# Shaping a minibinder for a DNA repair methyltransferase

The target is the methylated-DNA-[protein]-cysteine S-methyltransferase of Thiohalomonas denitrificans, from a family that repairs alkylated DNA. The site combines two helical stretches with their neighboring loops, and our binder is a 91-residue helical miniprotein.

Target sequence: MSAISFDAVISTPLPGSWRVGFGLQAGRLSTLDFLPPRTPLVASGRPEVQRIAELLTDYFQDPHTTLRRIPLAPARTPFQARVRELMSAIPVGQTRSYGELAGQLRTASRAVAGACRANPVALVVPCHRVVSVSGPGGFMGAVDGPPLELKAWLLKHESV

Starting binder: NLESSPSLRRLVRRAYQALAEAIANSSSEEEAFARAKQGYEEIAASGEYSKEELEAGLFAMEALFEMVDMGESGTPAERAADLRRIWRELQ

The predicted pose of the binder on its target:
Amino acid sequence: MSAISFDAVISTPLPGSWRVGFGLQAGRLSTLDFLPPRTPLVASGRPEVQRIAELLTDYFQDPHTTLRRIPLAPARTPFQARVRELMSAIPVGQTRSYGELAGQLRTASRAVAGACRANPVALVVPCHRVVSVSGPGGFMGAVDGPPLELKAWLLKHESV
Amino acid sequence: NLESSPSLRRLVRRAYQALAEAIANSSSEEEAFARAKQGYEEIAASGEYSKEELEAGLFAMEALFEMVDMGESGTPAERAADLRRIWRELQ
Repeated sequence: MSAISFDAVISTPLPGSWRVGFGLQAGRLSTLDFLPPRTPLVASGRPEVQRIAELLTDYFQDPHTTLRRIPLAPARTPFQARVRELMSAIPVGQTRSYGELAGQLRTASRAVAGACRANPVALVVPCHRVVSVSGPGGFMGAVDGPPLELKAWLLKHESV
Repeated sequence: NLESSPSLRRLVRRAYQALAEAIANSSSEEEAFARAKQGYEEIAASGEYSKEELEAGLFAMEALFEMVDMGESGTPAERAADLRRIWRELQ
């Protein structure tokens, strides 16, 4: 377990039995990470945490479950806020390239990739929907292995 | 257009220099960004740039910051060197 504590950790149908942990700040979702299968489950008695856990569970059953209703903690910078807006605008079942988003922001693809990597609220802010022109790109700071399997699963899940 | 103006290009170069210095002298991402922003505010206080230029320059500095991997490895000097390499590639 990292130094970051989660308000909840839930089971998922992700490959390798990976889990999702998330945390709130001032009632707004501030972190969401994919966690190894041995990460202890964490339940919460807080209604706002339970509601988010339910929405996430619903998403894993039906990819069209809207996660946009979940209030988010503010992005750290205006640049990150703009990248977040563009990622959140990508519909379920679609992808955009880093270059496409970079063009919309009039910035470099590497800057967009950096902001996607730094996205503290995975899934809800759909960084998995941003791909490289030649392939899936990175996910969770990795370009191969289990993180990329999670990205592929999410994209397949959303393609129904 | 604003993004091709010589004035904005000079501002972005100055922002890059402030960021490189901040990264070289900081042990954490939070410290580096705070120092870079402070340096940028000093540039803004000069009165040389319009509000629109300052907003664009700050956005550019933030974009450059996202290109540097502050979280996984390297000394401050190595991360500053990475930023300098990135900057050369963008020229």

Nothing here has been made or tested: structures and binding effects alike are computed. Each round mutates the reference, meaning the best binder so far.

## Helices 3 and 4 along the site

Problem: Round 1 is R85Y/I86V, in binder helix 4. R85 sits near the like-charged target R110, and I86 rests against that arginine. How does the pair change affinity?

Solution: It probably lowers it. No reliable bound structure emerges, so the cause is unclear, and we keep the starting design.

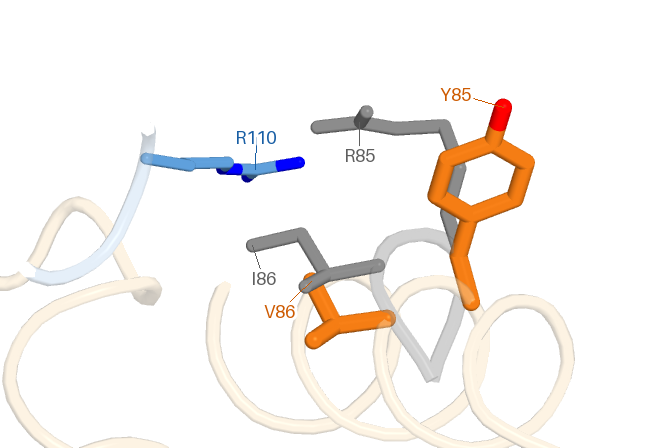
R85Y/I86V beside target R110, with old side chains in gray, new ones in orange and target residues in blue. Dashes in these pictures mark polar contacts in a single prediction; the text counts only contacts that most of the models share.

Problem: Round 2 is E62L/E66L, in helix 3. E62 lies against target T77, P78 and F79, hydrogen-bonding to the F79 backbone. E66 pairs with R76, hydrogen-bonds to Q80 and touches F79, G114 and A115. Is the variant a tighter or looser binder?

Solution: Looser, by prediction, and its placement is uncertain. Leucine side chains cannot make those polar bonds, which may contribute.

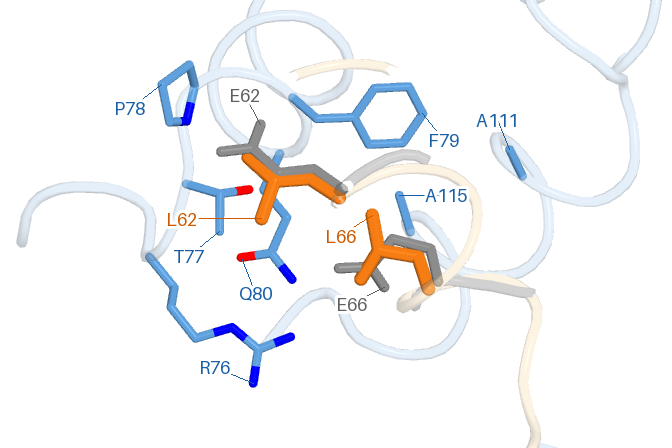
E62L/E66L overlaid on the reference pose, near target R76, T77, F79 and Q80.

Problem: Round 3 is A63S/I86F. A63, in helix 3, touches target F79, while I86 touches R110. Any binding penalty?

Solution: None is predicted, and no bonus either. Both replacements keep their partners, although binder E29 loses its salt bridge to target R76 and E62 leaves the F79 side chain. The reference stands.

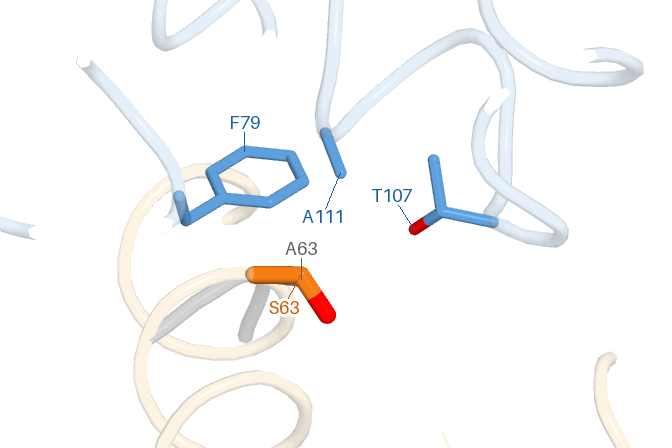
A63S with target F79, T107 and A111.

## Helix 3 and the surface around target F79

Problem: Round 4 is E66A/R85E, replacing the glutamate bonded to target R76 and Q80 and the arginine near target R110. Is it positive, negative or null for affinity?

Solution: Null, most likely, so the reference stays. A66 touches target F79 and A111, and E85 finds no lasting partner. Either E66's polar bonds are worth little, or removing the repulsion at position 85 offsets their loss.

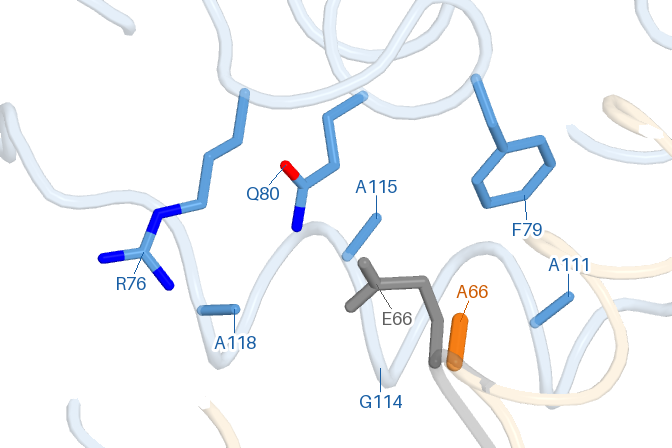
E66A with target R76, F79, Q80 and A111.

Problem: Round 5 is F33Y/E66K. F33, in helix 2, leans on target T77, and E66 pairs with R76. How does affinity change?

Solution: It probably falls, and the model cannot settle on a binding mode. Lysine could be repelled by target R76, but the added hydroxyl at position 33 may also matter.

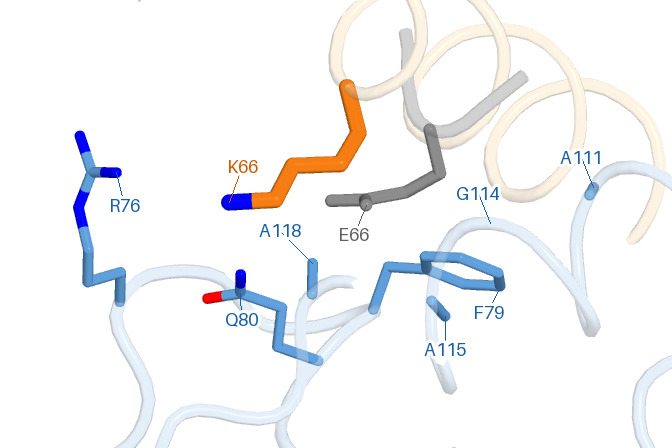
E66K with target R76, F79 and Q80.

Problem: Round 6 is F65Y/E66Y. F65 only grazes target R76, while E66 reaches R76, F79, Q80, G114 and A115. Tighter or looser than the reference?

Solution: Much tighter, by prediction, and this becomes the reference. Y66 hydrogen-bonds to target T77 and lies against F79, A111, G114, A115 and A118. Small residues like these leave a shallow, nonpolar surface that a flat ring can cover. Y65 makes no lasting contact, which points toward Y66, though the two arrive together.

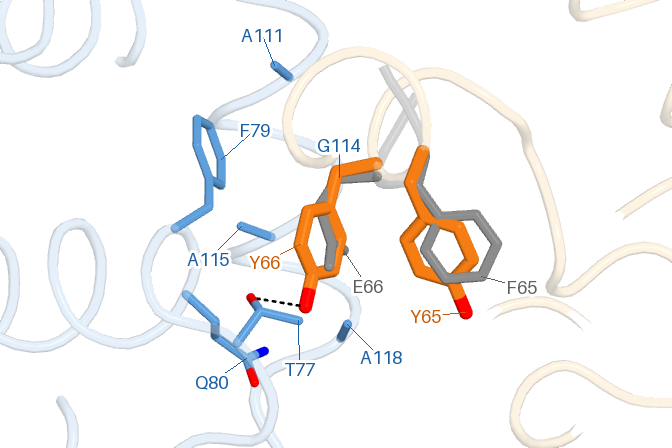
F65Y/E66Y with target T77, F79, A111, G114, A115 and A118.

Problem: Round 7 is Y66T/E89D. Y66 spans the surface from target T77 to A118, and E89, in helix 4, brushes R110. Any binding penalty?

Solution: Yes, a large predicted one, with no dependable bound structure. Threonine is plausibly too short to replace the ring, though E89D could share the blame.

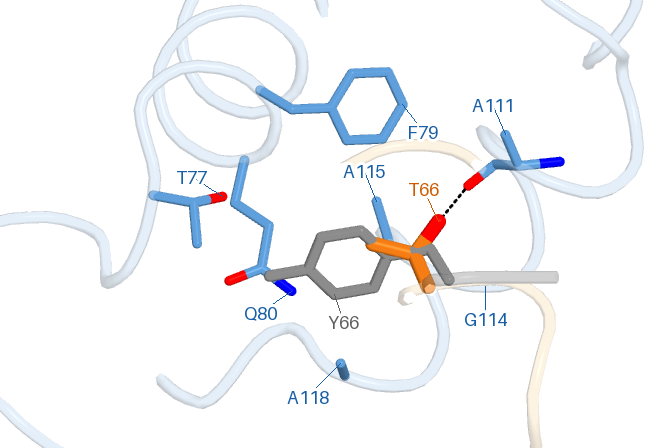
Y66T with target T77, F79, A115 and A118.

Problem: Round 8 is E3P/Y66E. E3, in the binder's opening loop, just reaches target R106, and Y66 bonds to T77 beside F79. Positive, negative or null for affinity?

Solution: Strongly negative, most likely. P3 has no stable contact. E66 recovers its hydrogen bond to target Q80 but misses T77 and A118. Y65 is still present, so it appears unable to sustain round 6's gain alone.

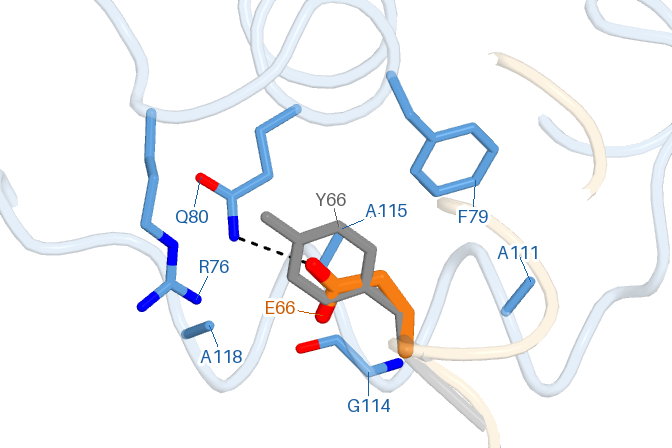
Y66E with target F79, Q80, A115 and A118.

## Helices 2 and 3 beside the target's R76 loop

Problem: Round 9 is F33L, changing the helix 2 ring that rests on target T77. How does affinity change?

Solution: It probably rises, and L33 is carried forward. Leucine still touches target T77, and binder E62 gains contact with P78. The smaller side chain may let the helices sit closer to this loop.

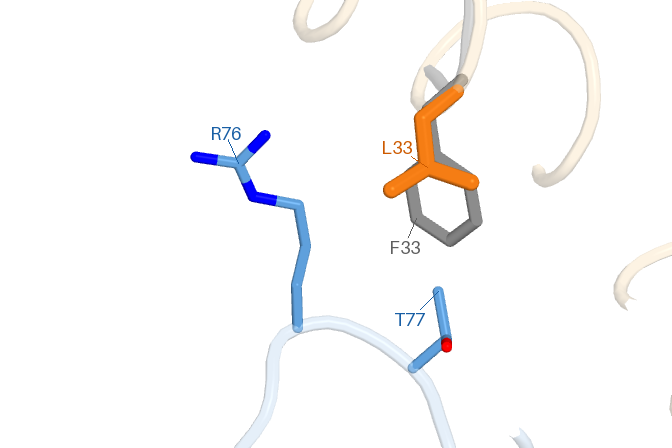
F33L with target R76 and T77.

Problem: Round 10 is F59Y/Y66E. F59, in helix 3, contacts target F79, R82 and L105, while Y66 covers its patch between T77 and A118. Tighter or looser?

Solution: Much looser, according to the model. Y59 keeps target F79 and R82 and hydrogen-bonds to the L105 backbone, and binder E30's neighbor E29 meets target R76. E66, however, touches only F79, A111 and A115. Reduced coverage there is the likeliest cause, as in round 8.

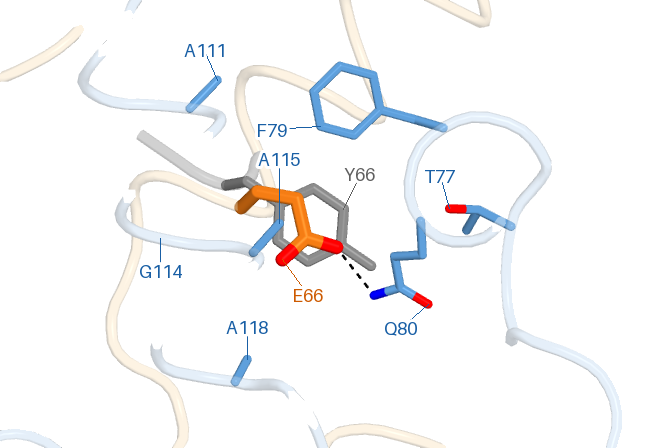
Y66E with target T77, F79, A111 and A115.

Problem: Round 11 is K37L, at a helix 2 lysine with no persistent target contact. Any binding penalty?

Solution: Yes, a large one is predicted. L37 finds no partner either, while binder E62 loses target P78 and Y66 no longer nestles against T77. The interface may shift, but the contacts do not explain so large a drop.

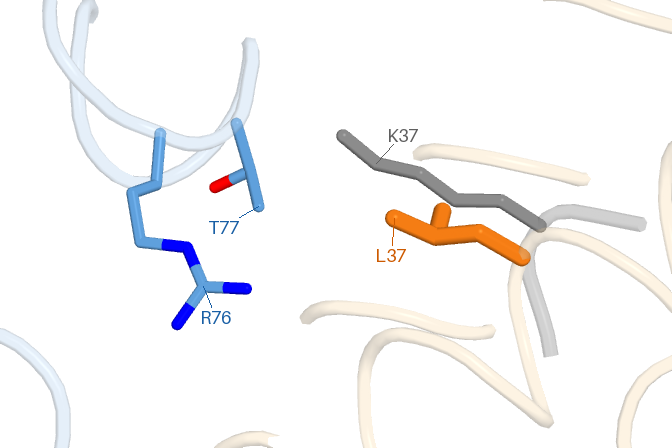
K37L near target R76 and T77.

Problem: Round 12 is E30W, at a helix 2 glutamate that skims target R76. Positive, negative or null for affinity?

Solution: Negative, most likely. W30 does lie against target R76, but binder E62 loses P78. The added contact may not repay the loss of a negative charge near the arginine.

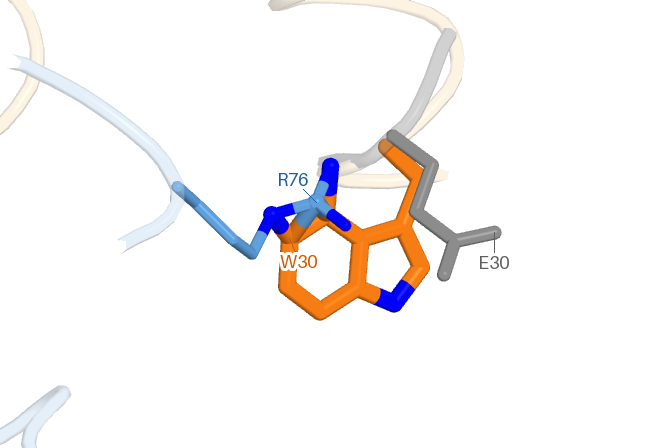
E30W with target R76.

Problem: Round 13 is E30Y, at that same glutamate on the edge of target R76. How does affinity change?

Solution: It probably drops. Y30 makes only glancing contact with the arginine. Both aromatic replacements remove the charge, supporting the idea that it helps even at a distance.

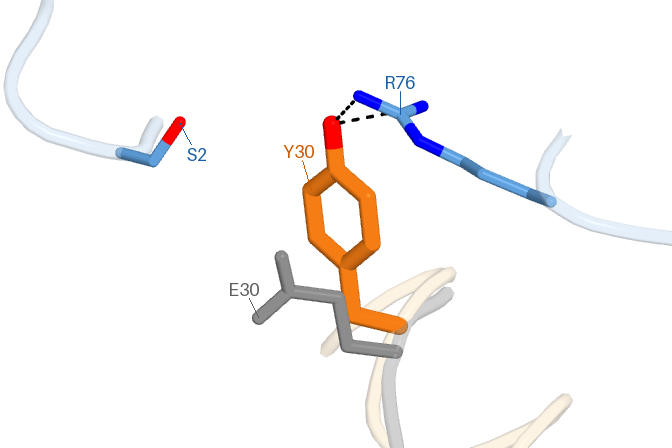
E30Y with target S2 and R76.

Problem: Round 14 is K37E/E62H. K37 has no regular partner, while E62 lines target T77, P78 and F79 and bonds to the F79 backbone. Tighter or looser?

Solution: Tighter, by prediction, and both mutations join the reference. E37 forms a salt bridge with target R76, something neither lysine nor leucine can do. H62 touches T77 and F79 without the backbone bond. Charge pairing is a plausible reason, but neither mutation is tried alone.

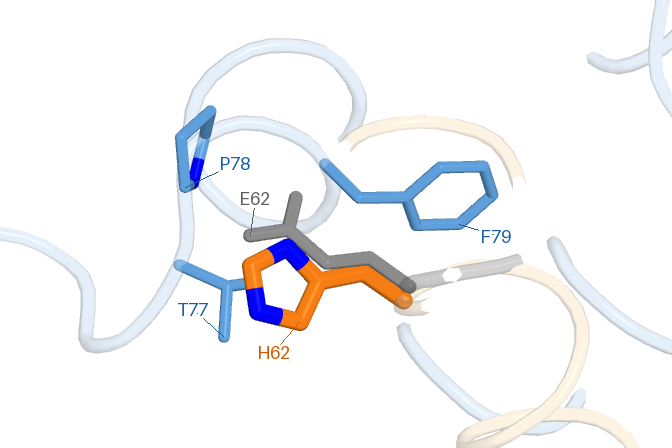
E62H with target T77, P78 and F79.

## Helix 3 between target R82 and R110

Problem: Round 15 is F59M/M67I. F59 rests on target F79 and R82. M67 touches A108, R110 and A111, and its backbone hydrogen-bonds to R110. Any binding penalty?

Solution: Yes, the model predicts a penalty. M59 keeps its partners and adds target P78, but I67 loses A108 and the hydrogen bond. Binder D82 and I86 both let go of target R110. New contacts from binder H62 to P78 and E89 to R110 apparently do not compensate.

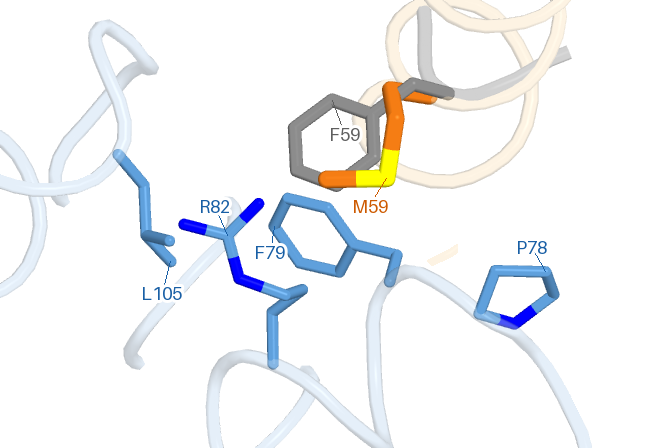
F59M with target P78, F79, R82 and L105.

Problem: Round 16 is F59V/M67W, again replacing the ring on target F79 and R82 and the methionine along A108, R110 and A111. Positive, negative or null for affinity?

Solution: Strongly negative, most likely. V59 hardly reaches its partners, and W67 keeps the backbone bond but loses target A108. Binder D82 and I86 again release R110, while M70 picks up R110 and A113, and E30 meets R76. Lost coverage at 59 and a poorer fit at 67 may both contribute.

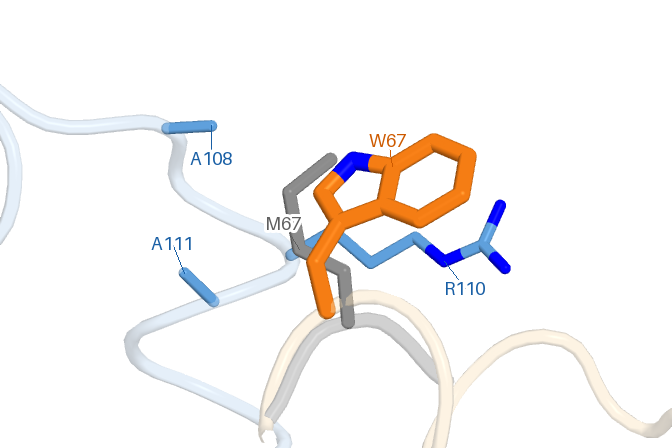
M67W with target A108, R110 and A111.

## What this target wants from a binder

The best design is the round 14 variant, carrying F33L/K37E/E62H/F65Y/E66Y. Its interface is modelled with confidence, and it is predicted to bind far better than the start.

Final binder: NLESSPSLRRLVRRAYQALAEAIANSSSEEEALARAEQGYEEIAASGEYSKEELEAGLFAMHALYYMVDMGESGTPAERAADLRRIWRELQ

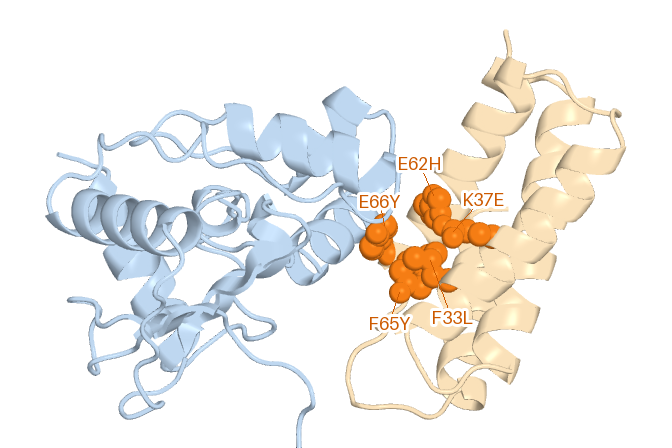
The final complex, with the target in pale blue, the binder in pale orange and side chains that differ from the start as orange spheres.

Above all, the predictions favor tyrosine at binder position 66, covering target F79 and the small residues from A111 to A118 while hydrogen-bonding to T77. Around it, they favor F59, H62 and a small residue at 63 against target F79, with a flexible M67 reaching A108.

At the rim, they favor acids facing the target's arginines: binder E30 and E37 at R76, D82 at R110 and E3 at R106, though only position 30 loses its acid in isolation. Leucine is preferred to phenylalanine at 33, beside the R76 loop, and I86 supplies nonpolar contact with target R110.

They disfavor aromatics at 30, leucine at 37 and, judging from paired mutations, trading Y66 for threonine or glutamate or replacing F59 and M67 together.